# A minibinder for a Chitinophagaceae sorting domain protein

The target is a secretion system C-terminal sorting domain-containing protein from Chitinophagaceae, possibly a single domain of it.

Target sequence: MMALNVITTRPNPFISSLTLEITTSEDQPGVVRMADPTGKIISLFLWKLKKGINISNINNLNKLSQGMYMLDVMDERGHILCSTKVVK

Starting minibinder, 90 residues: NEEDEDIDIDIEVFDSMPKSIVRWTKRVIRAMNVAGSPRPKKSKKELEKEFKSIIKLAKKLIKEFEKEGDFESALLLKILLRIVEAYVAQ

Predicted starting complex, target first:
């Protein structure tokens, strides 16, 4: 079943920051994980998601190497709600 | 502390998170990255000890938040701790 949980990002490619837009079907805590192509975790943070559209930024990404990164949004049990790839 | 192991990413959505949770989370990230490395810099025993220490600290911080009446921070850390505990159990 296609869940109502959707993540989009801008800009893509990114330089120093990313705007995350997460649409969710219910109020729930989300755990966002950003990882590089080798699977190294770059960031892990909790975002209290409200039903509907949630928008925020990840900043200070200048230090990241050019390449493809994964953004995963997990529930409080660690299950993937939605994912996307972003390019630097 | 190896600064090249800690990425200072400014996350707007967590600007109000207690610094203790931020520091704890960075420690979790570092431990998970070591554990998931194809060439781990630490032995299995060292990693087990580090994760036990991480879990113990989280439980202490949760109690401190609850004592201060900061139940929102306590809940946030409980959720993150659950993810760490599940990771360690696998």
């Amino acid at each position: 079943m296609m869940a109502l949980n959707v993540i989009t990002t801008r800009p893509n490619p990114f330089i120093s920051s990313l705007t995350l837009e997460i649409t969710t079907s219910e109020d729930q805590p989300g755990v966002v994980r950003m990882a590089d192509p080798t699977g190294k975790i770059i960031s892990l943070f909790l975002w209290k998601l409200k039903k509907g559209i949630n928008i925020s930024n990840i900043n200070n990404l200048n230090k990241l190497s050019q390449g493809m990164y994964m953004l995963d949004v997990m529930d409080e049990r660690g299950h993937i709600l939605c994912s996307t790839k972003v390019v630097k | 502390n190896e600064e090249d192991e800690d990425i200072d990413i400014d996350i707007e959505v967590f600007d109000s998170m207690p610094k203790s949770i931020v520091r704890w989370t960075k420690r979790v990230i570092r431990a998970m990255n070591v554990a998931g490395s194809p060439r781990p810099k630490k032995s299995k025993k060292e990693l087990e000890k580090e994760f036990k220490s991480i879990i113990k600290l989280a439980k202490k911080l949760i109690k401190e938040f609850e004592k201060e009446g900061d139940f929102e921070s306590a809940l946030l850390l409980k959720i993150l701790l659950r993810i760490v505990e599940a990771y360690v159990a696998q």

The site lies mostly on the target's strands, where Val31, Ile41, Ile42, Leu44, Phe45, Leu46 and Trp47 offer a hydrophobic surface, with Lys40, Lys48, Asn57 and Glu76 as polar neighbours. The starting binder meets it with its N-terminal loop and helices 1, 2 and 4. All structures and rankings here are computed, and none has been tested experimentally. Each variant is compared with the parent, the best design so far.

## Variant 1: D10Y/N33M

Binder Asp10, in the loop, grazes target Asn57 and Asn59. Asn33, on helix 2, rests against target Lys40 and Ile41 and hydrogen-bonds to the Ile41 backbone.

The variant ranks far lower and is dropped. It has no reliable pose. A methionine side chain cannot reproduce that hydrogen bond, a plausible cost, though the tyrosine may also contribute.

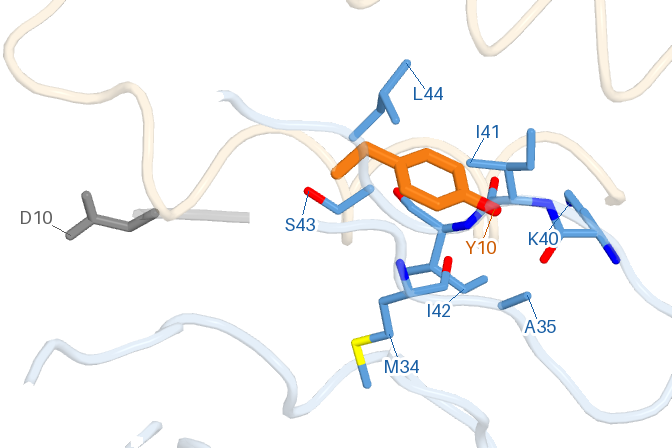
D10Y laid onto the parent's pose, with the old side chain gray, the new one orange, and target Met34, Ala35 and Lys40 through Leu44 blue. Each close-up shows one of several predicted models, with close polar atoms joined by dashes; a bond that most other predictions lack is treated as absent in the text.

## Variant 2: I29Y/M32T/E72Y

On helix 2, Ile29 covers target Ile41, Ser43 and Leu44, and Met32 also meets Ile41. Glu72, on helix 4, forms a salt bridge with target Lys48.

This combination ranks far lower, so the parent stays. The binder cannot be placed with confidence. Crowding at 29, reduced packing at 32 and loss of the charge pair are all possible causes.

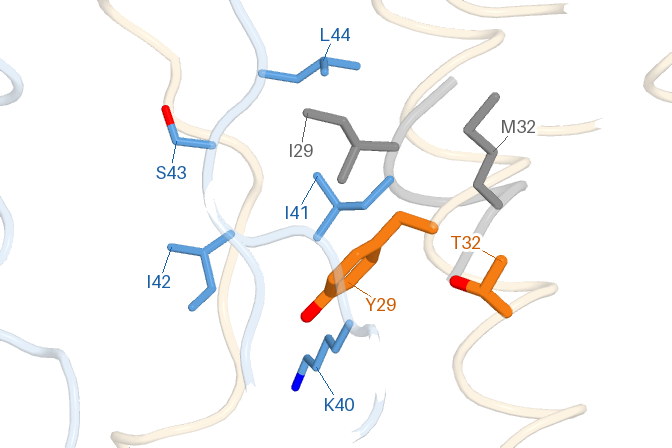
I29Y and M32T beside target Lys40 through Leu44.

## Variant 3: I7Y/L76S

Ile7, in the binder's loop, lies against target Ile42, and Leu76, on helix 4, against target Leu46.

The pair ranks far higher and becomes the parent. Tyr7 keeps the Ile42 contact, reaches target Lys40 and hydrogen-bonds to target Asp36. Ser76 hydrogen-bonds to target Lys48, against which binder Glu72 now also packs. Both new hydroxyls may suit the site's charged border, but their contributions cannot be separated.

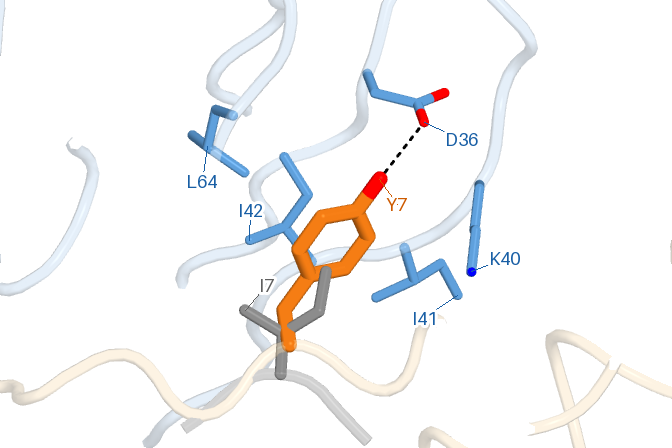
I7Y with target Asp36, Lys40, Ile41, Ile42 and Leu64.

## Variant 4: L80I

In the parent, Leu80 on helix 4 contacts target Leu46.

Isoleucine ranks lower and is not kept. It only brushes target Leu44 and Leu46, although binder Ile11 gains contacts with target Ser43 and Ile58. Branching nearer the backbone probably fills this space less well.

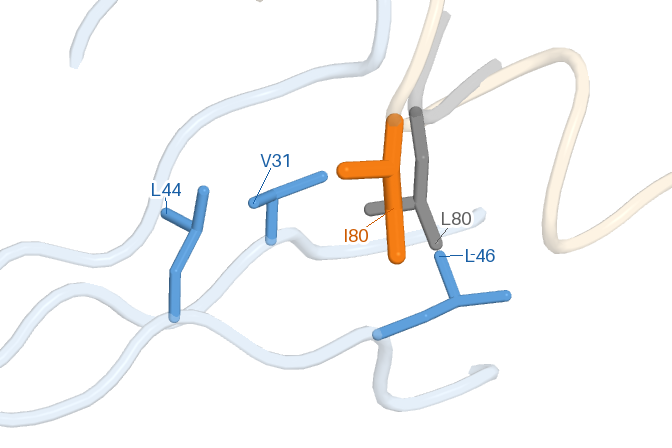
L80I with target Val31, Leu44 and Leu46.

## Variant 5: S76Y

Binder Ser76, hydrogen-bonded to target Lys48, becomes tyrosine.

The ranking is about the same, and serine stays. Tyr76 lies against target Leu46 and hydrogen-bonds to its backbone. Binder Leu80 gains target Val31, while Glu72 loses its packing against target Lys48. The gains and losses appear to balance.

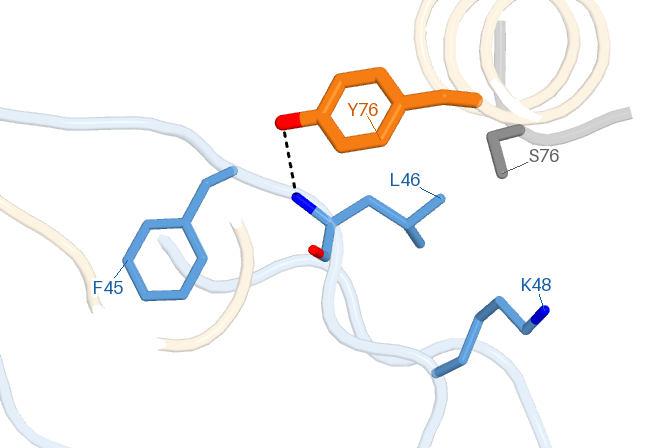
S76Y with target Phe45, Leu46 and Lys48.

## Variant 6: Y7F/I29K

Binder Tyr7 hydrogen-bonds to target Asp36 and touches Lys40 and Ile42. Binder Ile29 sits over target Ile41, Ser43 and Leu44.

Ranking far lower, this variant is discarded, and it yields no trustworthy pose. Lysine would bring a charge onto a largely hydrophobic patch, and phenylalanine lacks tyrosine's hydrogen-bonding hydroxyl. Either could be responsible.

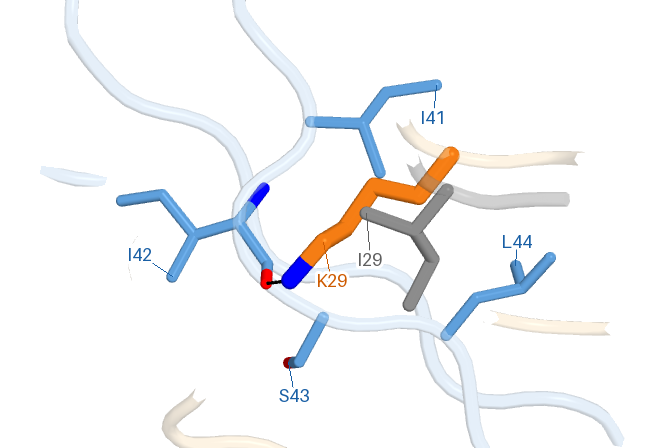
I29K with target Ile41 through Leu44.

## Variant 7: I83F

Ile83, on helix 4, makes only glancing contact with target Val31 and the loop from Asp75 to Gly78.

Phenylalanine ranks far higher and is carried forward. It nestles against target Val31, Leu44, Met74, Glu76 and Gly78, with a main-chain hydrogen bond to Glu76. Binder Met17, Arg82 and Ala86 gain contacts with target Leu46, Glu76 and Arg77 respectively, while binder Glu72 and Ile79 lose some packing. The ring seems to fill a hollow that isoleucine hardly reaches, settling the helix against the target loop.

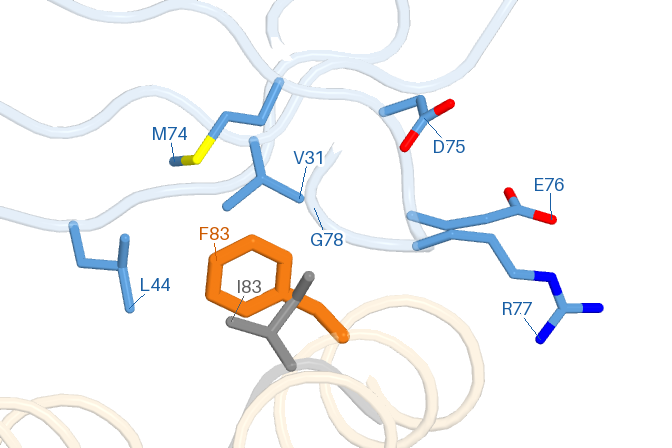
I83F with target Val31, Leu44 and Met74 through Gly78.

## Variant 8: I11N

Ile11, in the binder's loop, leans on target Phe45.

Asparagine ranks about level with the parent, which is retained. Asn11 still meets Phe45 and adds target Ile58, while binder Asp10 loses its packing against target Asn59. Position 11 apparently does not require a hydrophobic side chain.

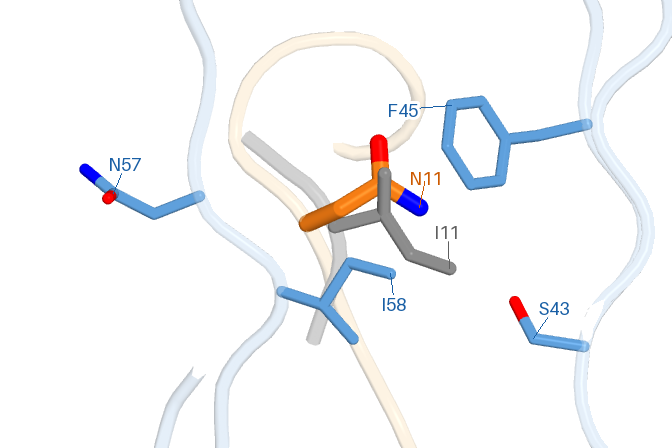
I11N with target Ser43, Phe45, Asn57 and Ile58.

## Variant 9: E12D/V13W/F83M

On helix 1, Glu12 hydrogen-bonds to target Asn57, and Val13 touches target Phe45, Trp47 and Ser56. Binder Phe83 occupies the hollow by target Val31, Leu44 and Met74.

The result ranks lower and is set aside. Asp12 has no lasting contact, and Trp13 merely skims target Leu46. Met83 keeps only the packing and main-chain bond with target Glu76. Aspartate may be too short, tryptophan too bulky and methionine too slender, but none is tested alone.

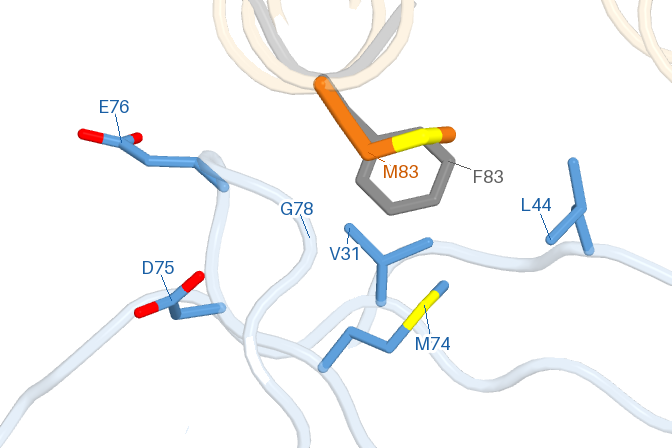
F83M with target Val31, Leu44, Met74 and Glu76.

## Variant 10: F14W/V28D

Phe14, on helix 1, packs against target Phe45, while Val28, on helix 2, just reaches target Leu44.

Together the replacements rank far lower, and neither is kept. No dependable pose emerges. The larger ring may not fit, or aspartate, a poor helix former, may disturb helix 2 beside a hydrophobic surface.

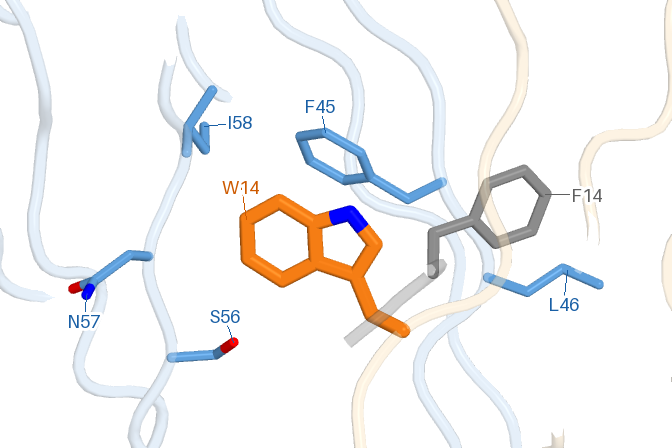
F14W with target Phe45, Leu46 and Ser56 through Ile58.

## Variant 11: D6E/S76Y

Asp6, in the binder's loop, has no stable target contact, and binder Ser76 hydrogen-bonds to target Lys48.

The rank hardly moves, so the parent stands. Glu6 grazes target Lys63, and Tyr76 again packs against target Leu46 and bonds to its backbone. Binder Leu80 shifts from target Leu46 to Val31, and binder Met17 and Arg82 lose packing. This looks like another even exchange.

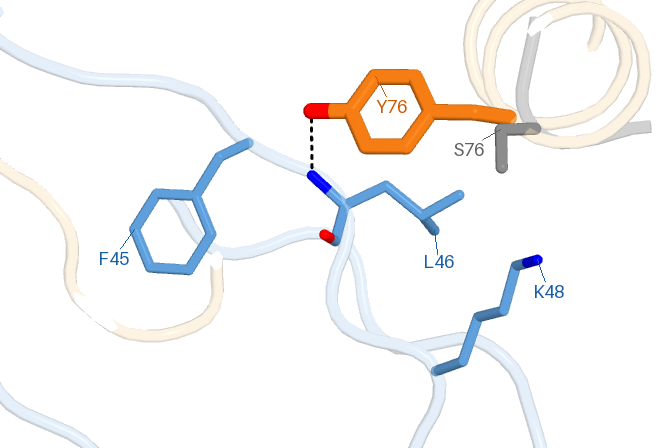
S76Y beside target Phe45, Leu46 and Lys48.

## Variant 12: I11H

Histidine replaces binder Ile11, which contacts target Phe45.

Variant and parent rank about equally, and the parent stays. His11 touches target Phe45, Trp47, Ser56 and Ile58 and hydrogen-bonds to Ser56. However, binder Val13 loses its packing with target Phe45, as does Asp10 with target Asn59, which may cancel the gain.

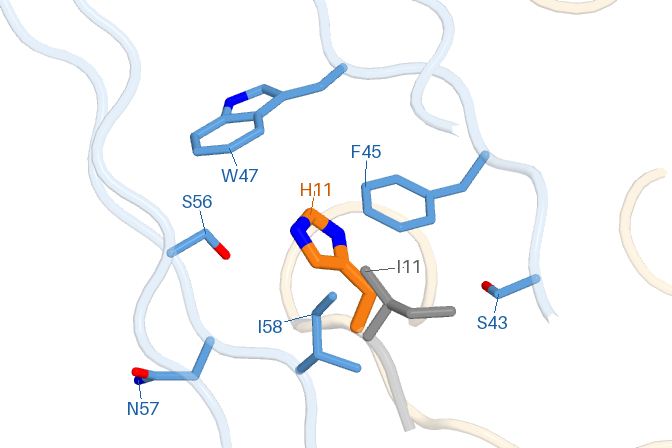
I11H with target Phe45, Trp47, Ser56 and Ile58.

## Variant 13: L75E

Leu75, on helix 4, makes no persistent contact with the target.

Glutamate leaves the ranking essentially unchanged and is not adopted. It forms a salt bridge with target Lys48, and binder Ile9 gains target Leu64, but binder Asp10 and Glu12 lose contacts. The bridge may add little because binder Glu72 already pairs with that lysine.

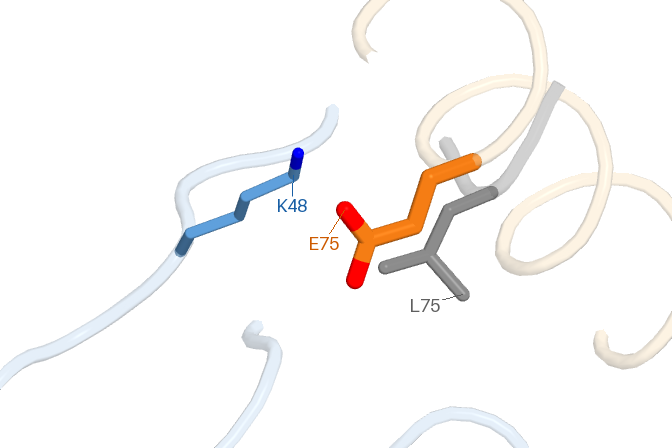
L75E with target Lys48.

## Variant 14: D10S/I11N/V22Q

Binder Asp10 packs against target Asn59 and shares a main-chain hydrogen bond with it. Binder Ile11 meets target Phe45, and Val22, on helix 2, has no steady partner on the target.

This variant ranks higher and becomes the parent. Ser10 keeps the main-chain bond. Asn11 keeps Phe45 and hydrogen-bonds to target Ser56 and the Asn57 backbone, while binder Glu12 trades some bonding with Asn57 for packing against Ser56. Gln22 stays off the interface. Since I11N alone makes little difference, the gain seems to need at least one of the other replacements, perhaps by letting the loop settle differently.

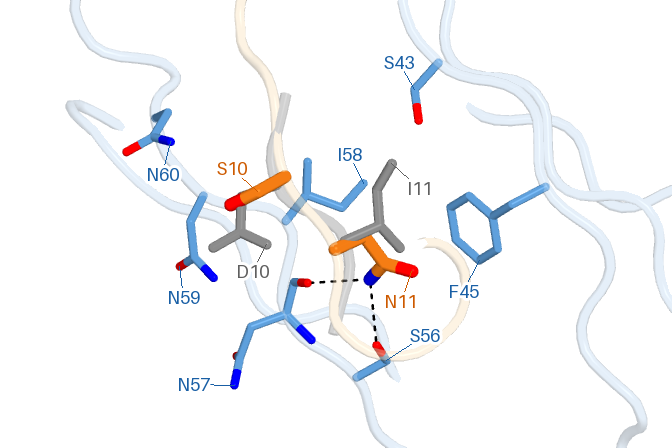
I11N and D10S with target Phe45 and Ser56 through Asn60.

## Variant 15: N33Y

Binder Asn33 touches target Lys40 and Ile41 and hydrogen-bonds to the latter's backbone.

With tyrosine, the design ranks far lower, and asparagine stays. Tyr33 retains only the Lys40 contact. This single replacement suggests that a compact amide bonded to the target backbone matters here, consistent with the result for D10Y/N33M.

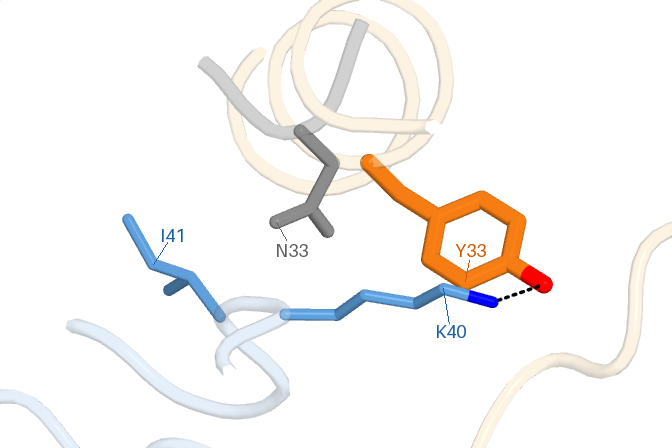
N33Y with target Lys40 and Ile41.

## Variant 16: Y7M/S10L/F83E

In this parent, Tyr7 rests on target Lys63, Ser10 bonds through its backbone to target Asn59, and Phe83 fills the hollow beside target Met74.

The variant ranks lower and is dropped. Met7 has no steady contact, while Leu10 keeps the backbone bond and adds packing with target Asn59 and Asn60. Glu83 touches only target Val31, and binder Arg82 loses its salt bridge to target Glu76. A carboxylate probably suits this nonpolar hollow with its acidic rim poorly, though the other replacements may share the cost.

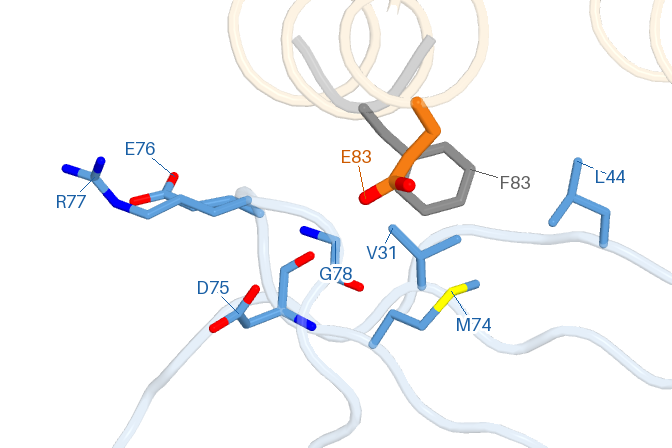
F83E with target Val31, Leu44 and Met74 through Gly78.

## What the target wants from a binder

The best design is variant 14, which carries I7Y/D10S/I11N/V22Q/L76S/I83F and ranks far higher than the start.

Final sequence: NEEDEDYDISNEVFDSMPKSIQRWTKRVIRAMNVAGSPRPKKSKKELEKEFKSIIKLAKKLIKEFEKEGDFESALSLKILLRFVEAYVAQ

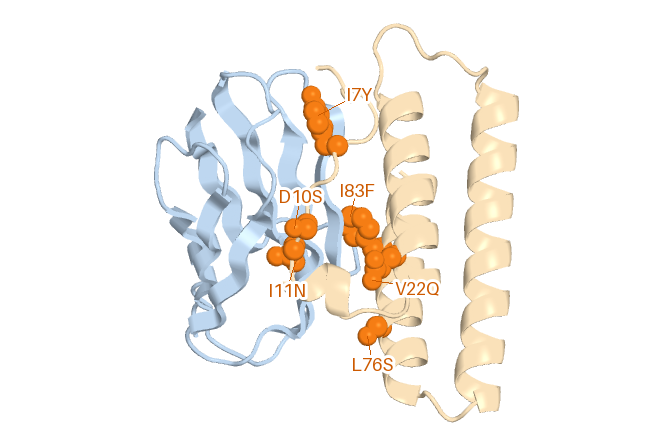
The final complex, with the target pale blue, the binder pale orange and side chains that differ from the start as orange spheres.

The predictions most clearly favor three binder residues: Phe83 in the hollow by target Val31, Leu44 and Met74, Asn33 bonded to the backbone of target Ile41, and Leu80 against target Leu46. Combined replacements suggest, less firmly, keeping hydrophobic Val13 and Phe14 on target Phe45, and Ile29 on target Ile41 and Leu44.

Around this core, the predictions favor hydrogen-bonding side chains on the binder: Tyr7, Asn11 and Glu12 at the N-terminal end, and Glu72 and Ser76 by target Lys48. Position 76 also accepts tyrosine, and position 11 takes isoleucine or histidine, so added contacts at these positions need not raise the rank.

They disfavor tyrosine at 33 and isoleucine at 80, and probably also charges at 28, 29 or 83 and larger rings at 13, 14 or 29.